Antibody variants against a helix-turn-helix DNA binding domain protein

The target was a helix-turn-helix DNA binding domain protein, or possibly one domain of it. Its site combined helical surfaces bearing aliphatic and aromatic side chains with an adjoining loop, and included both acidic and basic residues.

Target sequence: MTTITARPLHVIADEIKRDWAKPYYGAVPYLDAMAALGDIDERYGCDSAESIVLHFLANSGTWRGAVARRIKKELTEILG

Starting antibody Fv: VH: QVQLVQSGAEVKKPGSSVKVSCKASGYKLRDSFIHWVRQAPGQGLEWMGEIFVWLDLTDYNQRFKGRVTITADESTSTAYMELSSLRSEDTAVYYCARALNQNPWYFDIWGQGTLVTVSS VL: DIVMTQTPLSLSVTPGQPASISCRSSQSLFSIFYGDLLHWYLQKPGQSPQLLIYEASKRASGVPDRFSGSGSGTDFTLKISRVEAEDVGVYYCMQGLQPRRTFGQGTKLEIK

Folding the sequences together gives this model.
Amino acid sequence: MTTITARPLHVIADEIKRDWAKPYYGAVPYLDAMAALGDIDERYGCDSAESIVLHFLANSGTWRGAVARRIKKELTEILG
Amino acid sequence: QVQLVQSGAEVKKPGSSVKVSCKASGYKLRDSFIHWVRQAPGQGLEWMGEIFVWLDLTDYNQRFKGRVTITADESTSTAYMELSSLRSEDTAVYYCARALNQNPWYFDIWGQGTLVTVSS
Amino acid sequence: DIVMTQTPLSLSVTPGQPASISCRSSQSLFSIFYGDLLHWYLQKPGQSPQLLIYEASKRASGVPDRFSGSGSGTDFTLKISRVEAEDVGVYYCMQGLQPRRTFGQGTKLEIK
Repeated sequence: MTTITARPLHVIADEIKRDWAKPYYGAVPYLDAMAALGDIDERYGCDSAESIVLHFLANSGTWRGAVARRIKKELTEILG
Repeated sequence: QVQLVQSGAEVKKPGSSVKVSCKASGYKLRDSFIHWVRQAPGQGLEWMGEIFVWLDLTDYNQRFKGRVTITADESTSTAYMELSSLRSEDTAVYYCARALNQNPWYFDIWGQGTLVTVSS
Repeated sequence: DIVMTQTPLSLSVTPGQPASISCRSSQSLFSIFYGDLLHWYLQKPGQSPQLLIYEASKRASGVPDRFSGSGSGTDFTLKISRVEAEDVGVYYCMQGLQPRRTFGQGTKLEIK
């Protein structure tokens, strides 16, 4: 068993909220859902954490900068 | 106008590969997922896989595991589906379909379809 | 995988009469973001599929109001209040909740 332990999704979501002061409104529901999640294998009702992260990324195109690039890469790696 | 235009019909021998193209116009390909769906003669619709174009993330139907490769080239606004080790059962019409990043749960635009015939 | 089951698989309708098609899913299709992610497509003879109803009950652009969708959770219905000749084709439901999309078997609608 070998993995780099991913940060909990809620920790990542908190950093996103600090860097992206006015998130695109279409990303907000997914970002809020991530704030309630830990592991990528979790579920949020019928929605998987994987789906939530994927759709956050799909709606994150206007979020730019060094923090944005790093976190987008981190989330992409979590999705595999 | 927004459209997806697919490459033309192909006739292939068993064991070979086919690569179908899907050219998007009227919007930026990176703003979408492109899905591939096939339909054997007289049969229903079968989902093959998808690509989230912006991040180059693919997901495949495990029934086709190892035989399907989906790619996209933003510079030409074209998505591709390659199916290898073709069998006669792979004779079908192959469709590409778009799901926009903002509303990714349904397909709002379909390509016209590409007939692939696999015969000796 | 989410299994989608349509009934009937075929129906023949006198023009002007109503039609109803059922779709059931093996698990709930409810998303906290948009509600029920059940979609209906119509494939007219010789054409590619086209979106008819999305999110269980919303009509796609250009779709006549004689088409309506209803249902929630696992049980969904497409209704046509008055069937016209142009409505012939195969109707498919699709779940959009899971990335791995799955379709019902299709319901062929014909005119008597």

All structures and binding effects described here were predicted by computation, and none was measured. Antibody residues carry the prefix HC (heavy chain) or LC (light chain), and residues without a prefix belong to the target. Numbering runs sequentially along each chain.

In the starting model, the heavy chain lay mainly against the helix carrying Leu54, His55, Leu57 and Ala58. The light chain met the loop from Tyr44 to Asp47 and the helix around Tyr30.

1. The first variant combined HC L55Q+W105I. HC Leu55 in CDR-H2 had rested against Leu57, while HC Trp105 in CDR-H3 grazed Tyr30. The result was a predicted loss against the starting design. No reliable binding geometry emerged. Reduced hydrophobic contact may have been responsible, but the two changes could not be separated.

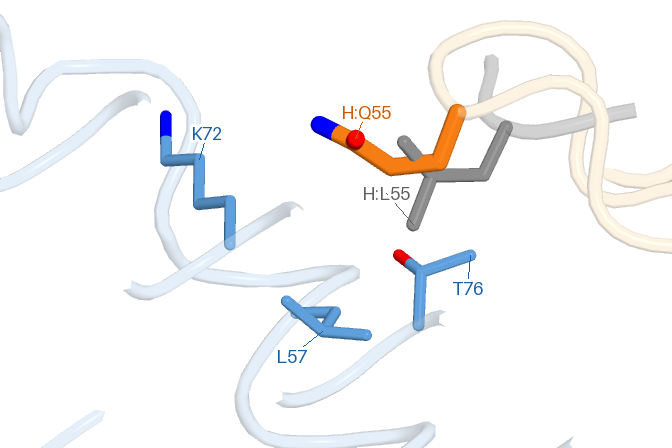
HC L55Q is shown near Leu57, Lys72 and Thr76, with the old side chain gray, the new one orange and target residues blue. These views use one predicted model apiece and draw its polar contacts as dashes; the text goes by what most predictions agree on, which may be fewer bonds.

2. LC L97K replaced a CDR-L3 leucine that lay against Cys46. A predicted loss followed, and the complex could not be modelled with confidence. Trading a nonpolar contact for a charged side chain was apparently unfavorable in this background.

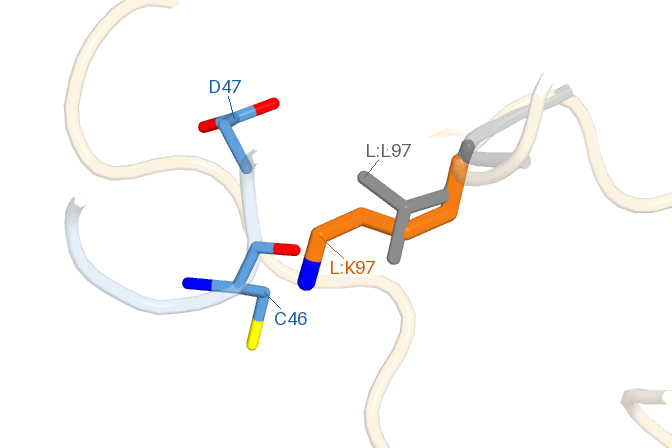
LC L97K is shown with Cys46 and Asp47, overlaid on the earlier design's pose.

3. LC F33G removed a CDR-L1 ring that sat among Pro29, Tyr30, Ala33, Asp47 and Ile52. This brought a predicted loss, so the starting design stayed in place. The variant's position was uncertain, but glycine presumably left the largely nonpolar patch unfilled and loosened the antibody loop.

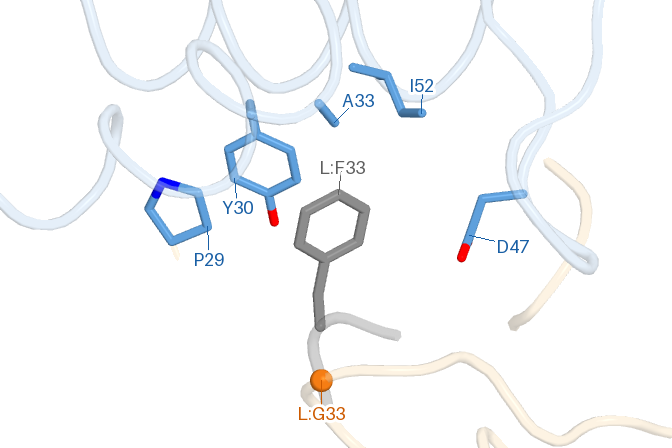
LC F33G is overlaid on the earlier pose among Pro29, Tyr30, Ala33, Asp47 and Ile52.

4. HC Q102S + LC I32M altered both chains. HC Gln102 had brushed Tyr24 and Asn59, while LC Ile32 leaned on Tyr44 and made a backbone hydrogen bond to Asp47. Together the changes gave a predicted loss, with no dependable structure. Flexible methionine may have suited Tyr44 less well than isoleucine, although neither change was tested alone.

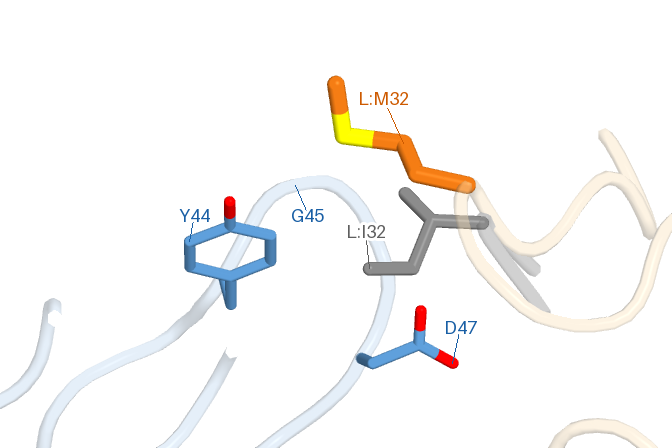
LC I32M is shown beside Tyr44, Gly45 and Asp47.

5. HC W54E put an acid in place of a CDR-H2 tryptophan that covered Ser60, Gly61 and Lys72. The predicted gain was large, and this variant became the best design so far. HC Glu54 only skimmed Gly61, so direct contacts did not explain the result. Relief of crowding or long-range attraction to Lys72 may have contributed, though no salt bridge was seen.

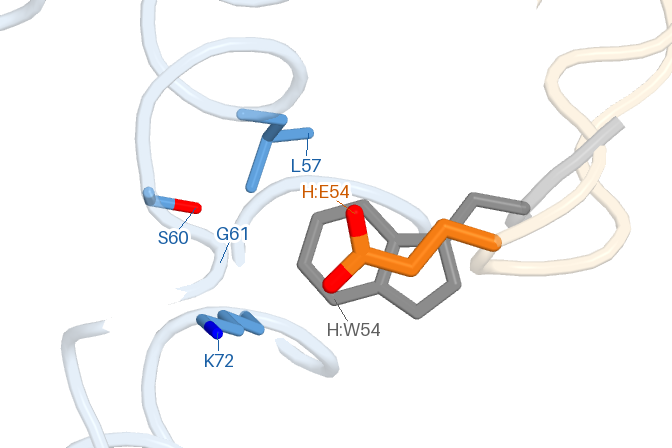
HC W54E is shown with Leu57, Ser60, Gly61 and Lys72.

6. With HC Glu54 carried forward, HC F52H changed a CDR-H2 ring that pressed on Leu57 and Ala58. It produced a large predicted loss and no trustworthy model of the complex. The smaller, more polar histidine was probably a poor partner for these hydrocarbon side chains.

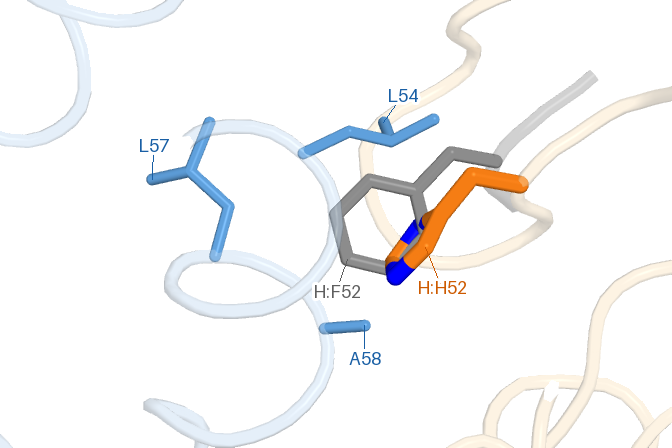
HC F52H is shown against Leu54, Leu57 and Ala58.

7. Next came HC L55F + LC F33M. HC Leu55 had touched Leu57, and the patch around LC Phe33 now included Tyr44. The pair registered a predicted loss. HC Phe55 reached Leu57, Lys72 and Thr76, and HC Phe52 gained Leu54, but LC Met33 kept only Pro29 and Tyr30. LC Leu97 also drew away from Cys46 and Asp47, and LC Pro99 from Leu54. Extra heavy-chain packing may have come at the light chain's expense.

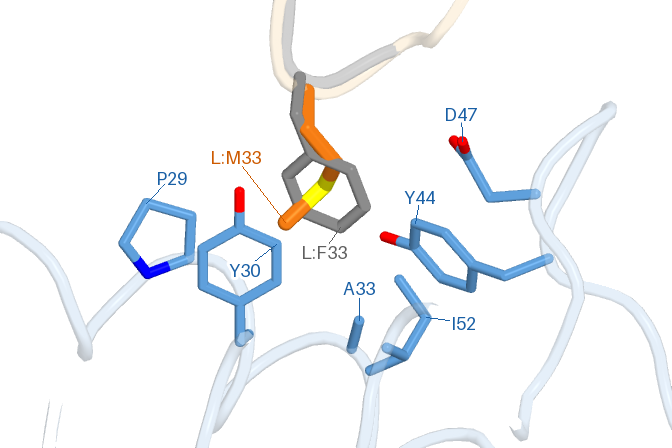
LC F33M is shown among Pro29, Tyr30, Ala33, Tyr44, Asp47 and Ile52.

8. LC P99R replaced a CDR-L3 proline that sat against Ser51 and Leu54. A large predicted gain made this the best design so far, and the change was retained. LC Arg99 kept the Leu54 contact, lay along Glu50 and formed a salt bridge with it, while LC Leu97 lost touch with Asp47. Arginine probably suited the spot because its hydrocarbon stem could pack while its tip paired with the acid.

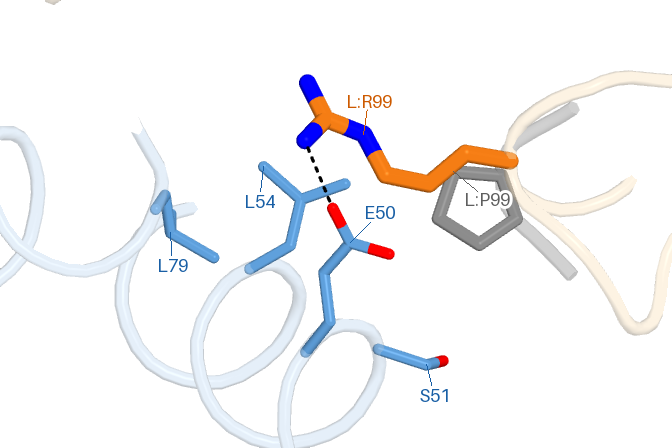
LC P99R is shown with Glu50, Ser51, Leu54 and Leu79.

9. LC F33M, this time alone, exchanged the ring lodged between the Tyr30 helix and the Asp47 loop. Predicted binding was essentially unchanged, and the change was not kept. LC Met33 contacted Pro29, Tyr30, Asp47 and Ile52. LC Ile32 lost its hydrogen bond to Asp47, but new contacts, including a backbone hydrogen bond from HC Asn101 to Asn59, may have compensated. This hinted that HC L55F contributed to the loss in variant 7, although the backgrounds differed.

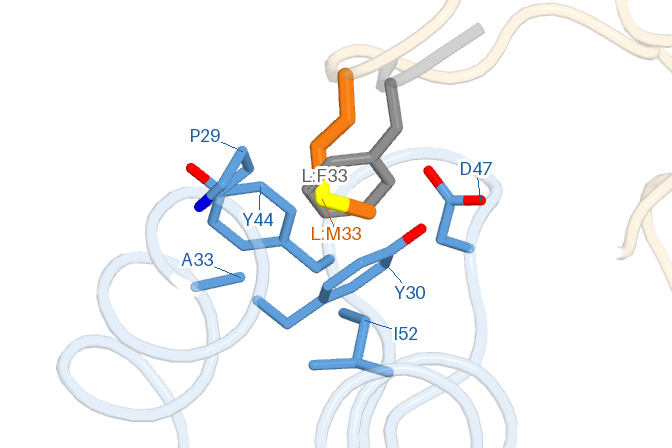
LC F33M is shown with surrounding residues including Pro29, Tyr30, Asp47 and Ile52.

10. LC Y34P removed a CDR-L1 tyrosine that both lay against Tyr30 and hydrogen-bonded to it. There was no clear predicted gain or loss, so the tyrosine stayed. LC Pro34 made no persistent contact, while HC Gln102 gained a hydrogen bond to Tyr24 and HC Asp59 approached the like-charged Glu50. The tyrosine's interactions appeared dispensable.

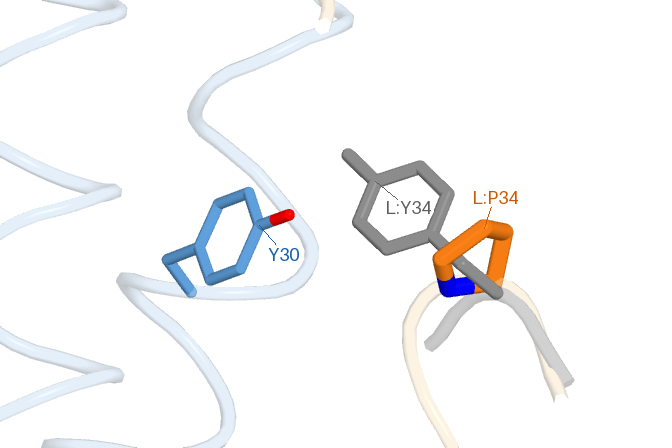
LC Y34P is shown beside Tyr30.

11. LC F30Y added a hydroxyl to a CDR-L1 ring in glancing contact with Cys46 and Asp47. The prediction stayed level, and the variant was set aside. LC Tyr30 touched the same pair just as lightly, suggesting that the hydroxyl found no useful partner at this edge.

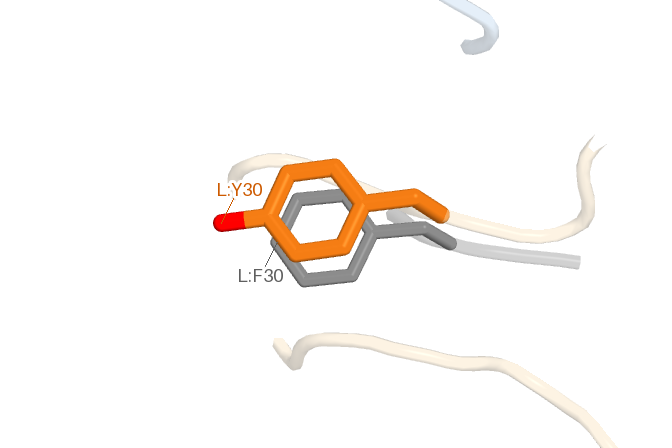
LC F30Y is shown with no target residue near enough to be drawn.

12. HC L57Q made polar a CDR-H2 side chain that met Leu79. Its predicted effect was neutral, and leucine was retained. HC Gln57 lay against Thr76 and Leu79, while LC Arg99 lost its packing on Glu50 but kept the salt bridge. Glutamine's methylene groups probably supplied enough contact here.

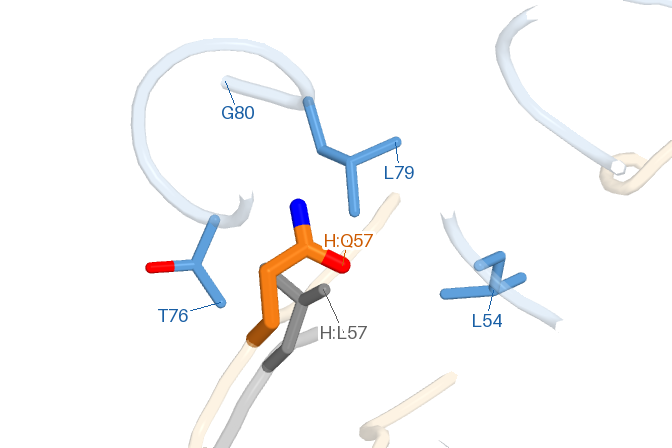
HC L57Q is shown with Leu54, Thr76, Leu79 and Gly80.

13. LC F33L substituted an aliphatic group for the ring spanning Pro29, Tyr30, Ala33, Tyr44, Asp47 and Ile52. Predicted binding roughly matched the best design so far, which stood. LC Leu33 held Pro29, Tyr30 and Tyr44, and Asp47 lost its hydrogen bond with LC Ile32 while gaining contact with LC Leu97. As with methionine, partial coverage by a sizeable nonpolar group seemed sufficient.

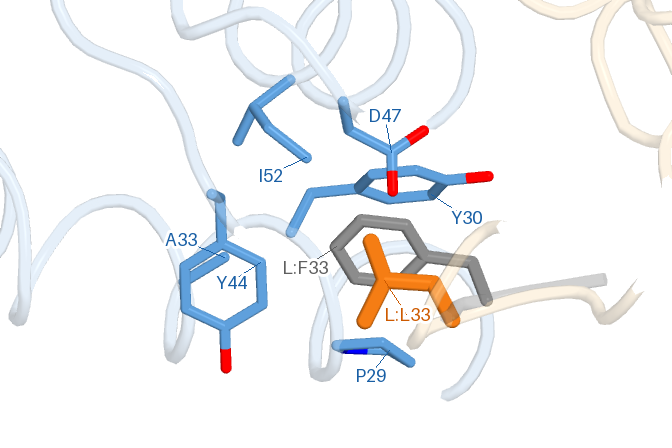
LC F33L is shown among Pro29, Tyr30, Ala33, Tyr44, Asp47 and Ile52.

14. LC I32S+F33V shortened two neighbors, the isoleucine against Tyr44 and the phenylalanine in the adjacent patch. The outcome was a large predicted loss. No bound arrangement could be assigned confidently. Serine and valine together probably offered too little nonpolar surface, though their separate shares were unknown.

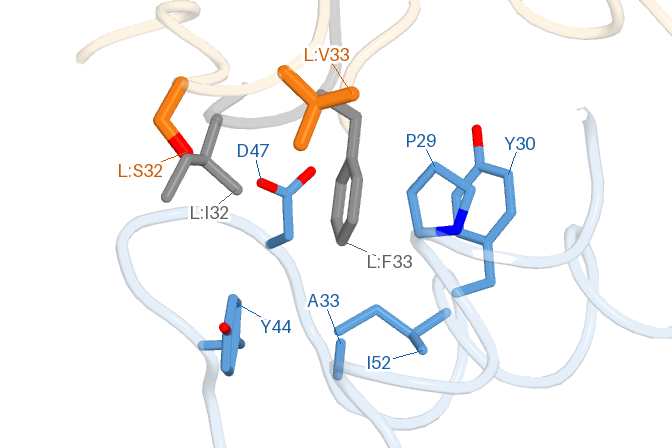
LC I32S+F33V is overlaid on the earlier pose near Pro29, Tyr30, Tyr44, Asp47 and Ile52.

15. HC P104T + LC Q27D changed a CDR-H3 proline resting on His55 and a CDR-L1 glutamine that scarcely reached Arg43. Predicted binding held steady, and neither change was carried forward. HC Thr104 kept the His55 contact and added a hydrogen bond to it, LC Asp27 found no stable partner, and LC Phe33 lost Ala33. The new bond may merely have repaid the cost of taking a hydroxyl out of water.

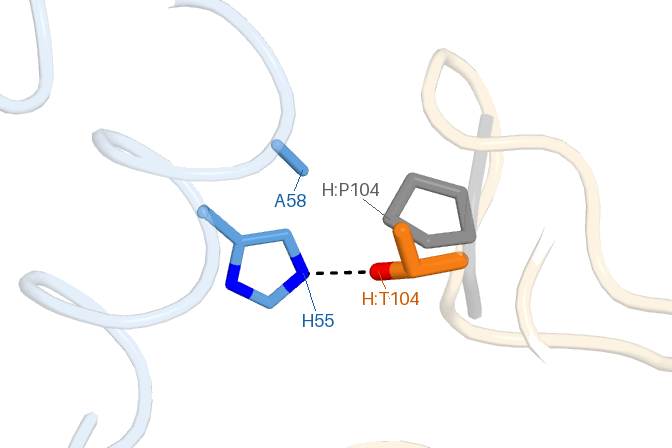
HC P104T is shown with His55 and Ala58.

16. LC F33Y added a hydroxyl to the ring nestled among Pro29, Tyr30, Ile52 and their neighbors. This small addition caused a large predicted loss and left the binding geometry unresolved. Since methionine and leucine were tolerated, the likely difficulty was extra length or a polar group in a snug, nonpolar space.

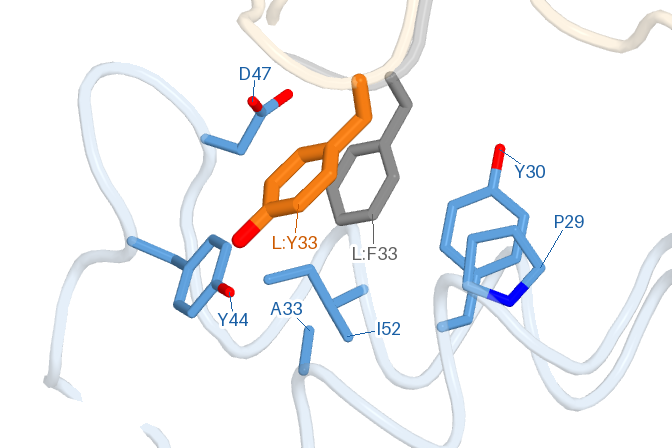
LC F33Y is overlaid on the earlier pose among Pro29, Tyr30, Ala33, Tyr44, Asp47 and Ile52.

17. LC Y34I+L97K replaced the tyrosine bonded to Tyr30 and the leucine against Cys46. The pair yielded a predicted gain and was kept. LC Ile34 lightly touched Tyr30 and His55, and LC Lys97 hydrogen-bonded to the Cys46 backbone despite lying near the like-charged Arg43. LC Phe30 settled onto Cys46, while LC Ile32 left Tyr44. The new hydrogen bond may have helped, but LC L97K alone had given a predicted loss in variant 2. Any benefit from it presumably depended on LC Ile34 or the changes retained in between.

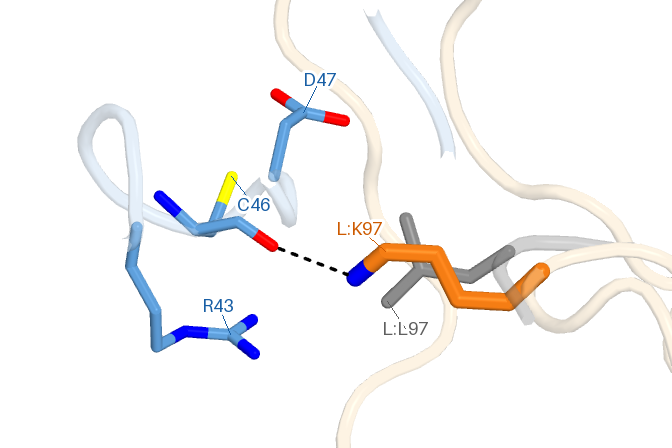
LC L97K is shown with Arg43, Cys46 and Asp47.

Variant 17 ranked best overall. It carried HC W54E and LC Y34I+L97K+P99R, with a confidently modelled interface and a large predicted gain over the start.

Final sequence: VH: QVQLVQSGAEVKKPGSSVKVSCKASGYKLRDSFIHWVRQAPGQGLEWMGEIFVELDLTDYNQRFKGRVTITADESTSTAYMELSSLRSEDTAVYYCARALNQNPWYFDIWGQGTLVTVSS VL: DIVMTQTPLSLSVTPGQPASISCRSSQSLFSIFIGDLLHWYLQKPGQSPQLLIYEASKRASGVPDRFSGSGSGTDFTLKISRVEAEDVGVYYCMQGKQRRRTFGQGTKLEIK

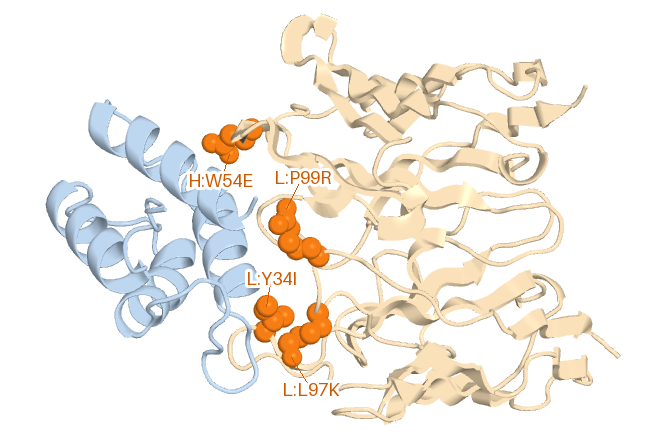
The whole final complex is shown with the target pale blue, the antibody pale orange and side chains that differ from the start as orange spheres.

For this target, the predictions favored nonpolar contact at two places. At Leu57 and Ala58 they preferred HC Phe52, accompanied in the final model by HC Phe33 and HC Leu55. The patch around Pro29, Tyr30 and Ile52 accepted phenylalanine, methionine or leucine at LC position 33, beside hydrogen bonds from LC Ser31 and the LC Ile32 backbone to Asp47. The largest predicted gains came from charged residues: arginine at LC 99 facing Glu50, and glutamate in place of tryptophan at HC 54. Lysine at LC 97 was favored only in the design that also carried these and LC Ile34. LC 30, LC 34 and HC 57 tolerated the changes tried.

The predictions argued against histidine at HC 52, glycine or tyrosine at LC 33, and shrinking LC 32 and LC 33 together. They also favored keeping HC Leu55 and LC Ile32, though that evidence came only from paired changes.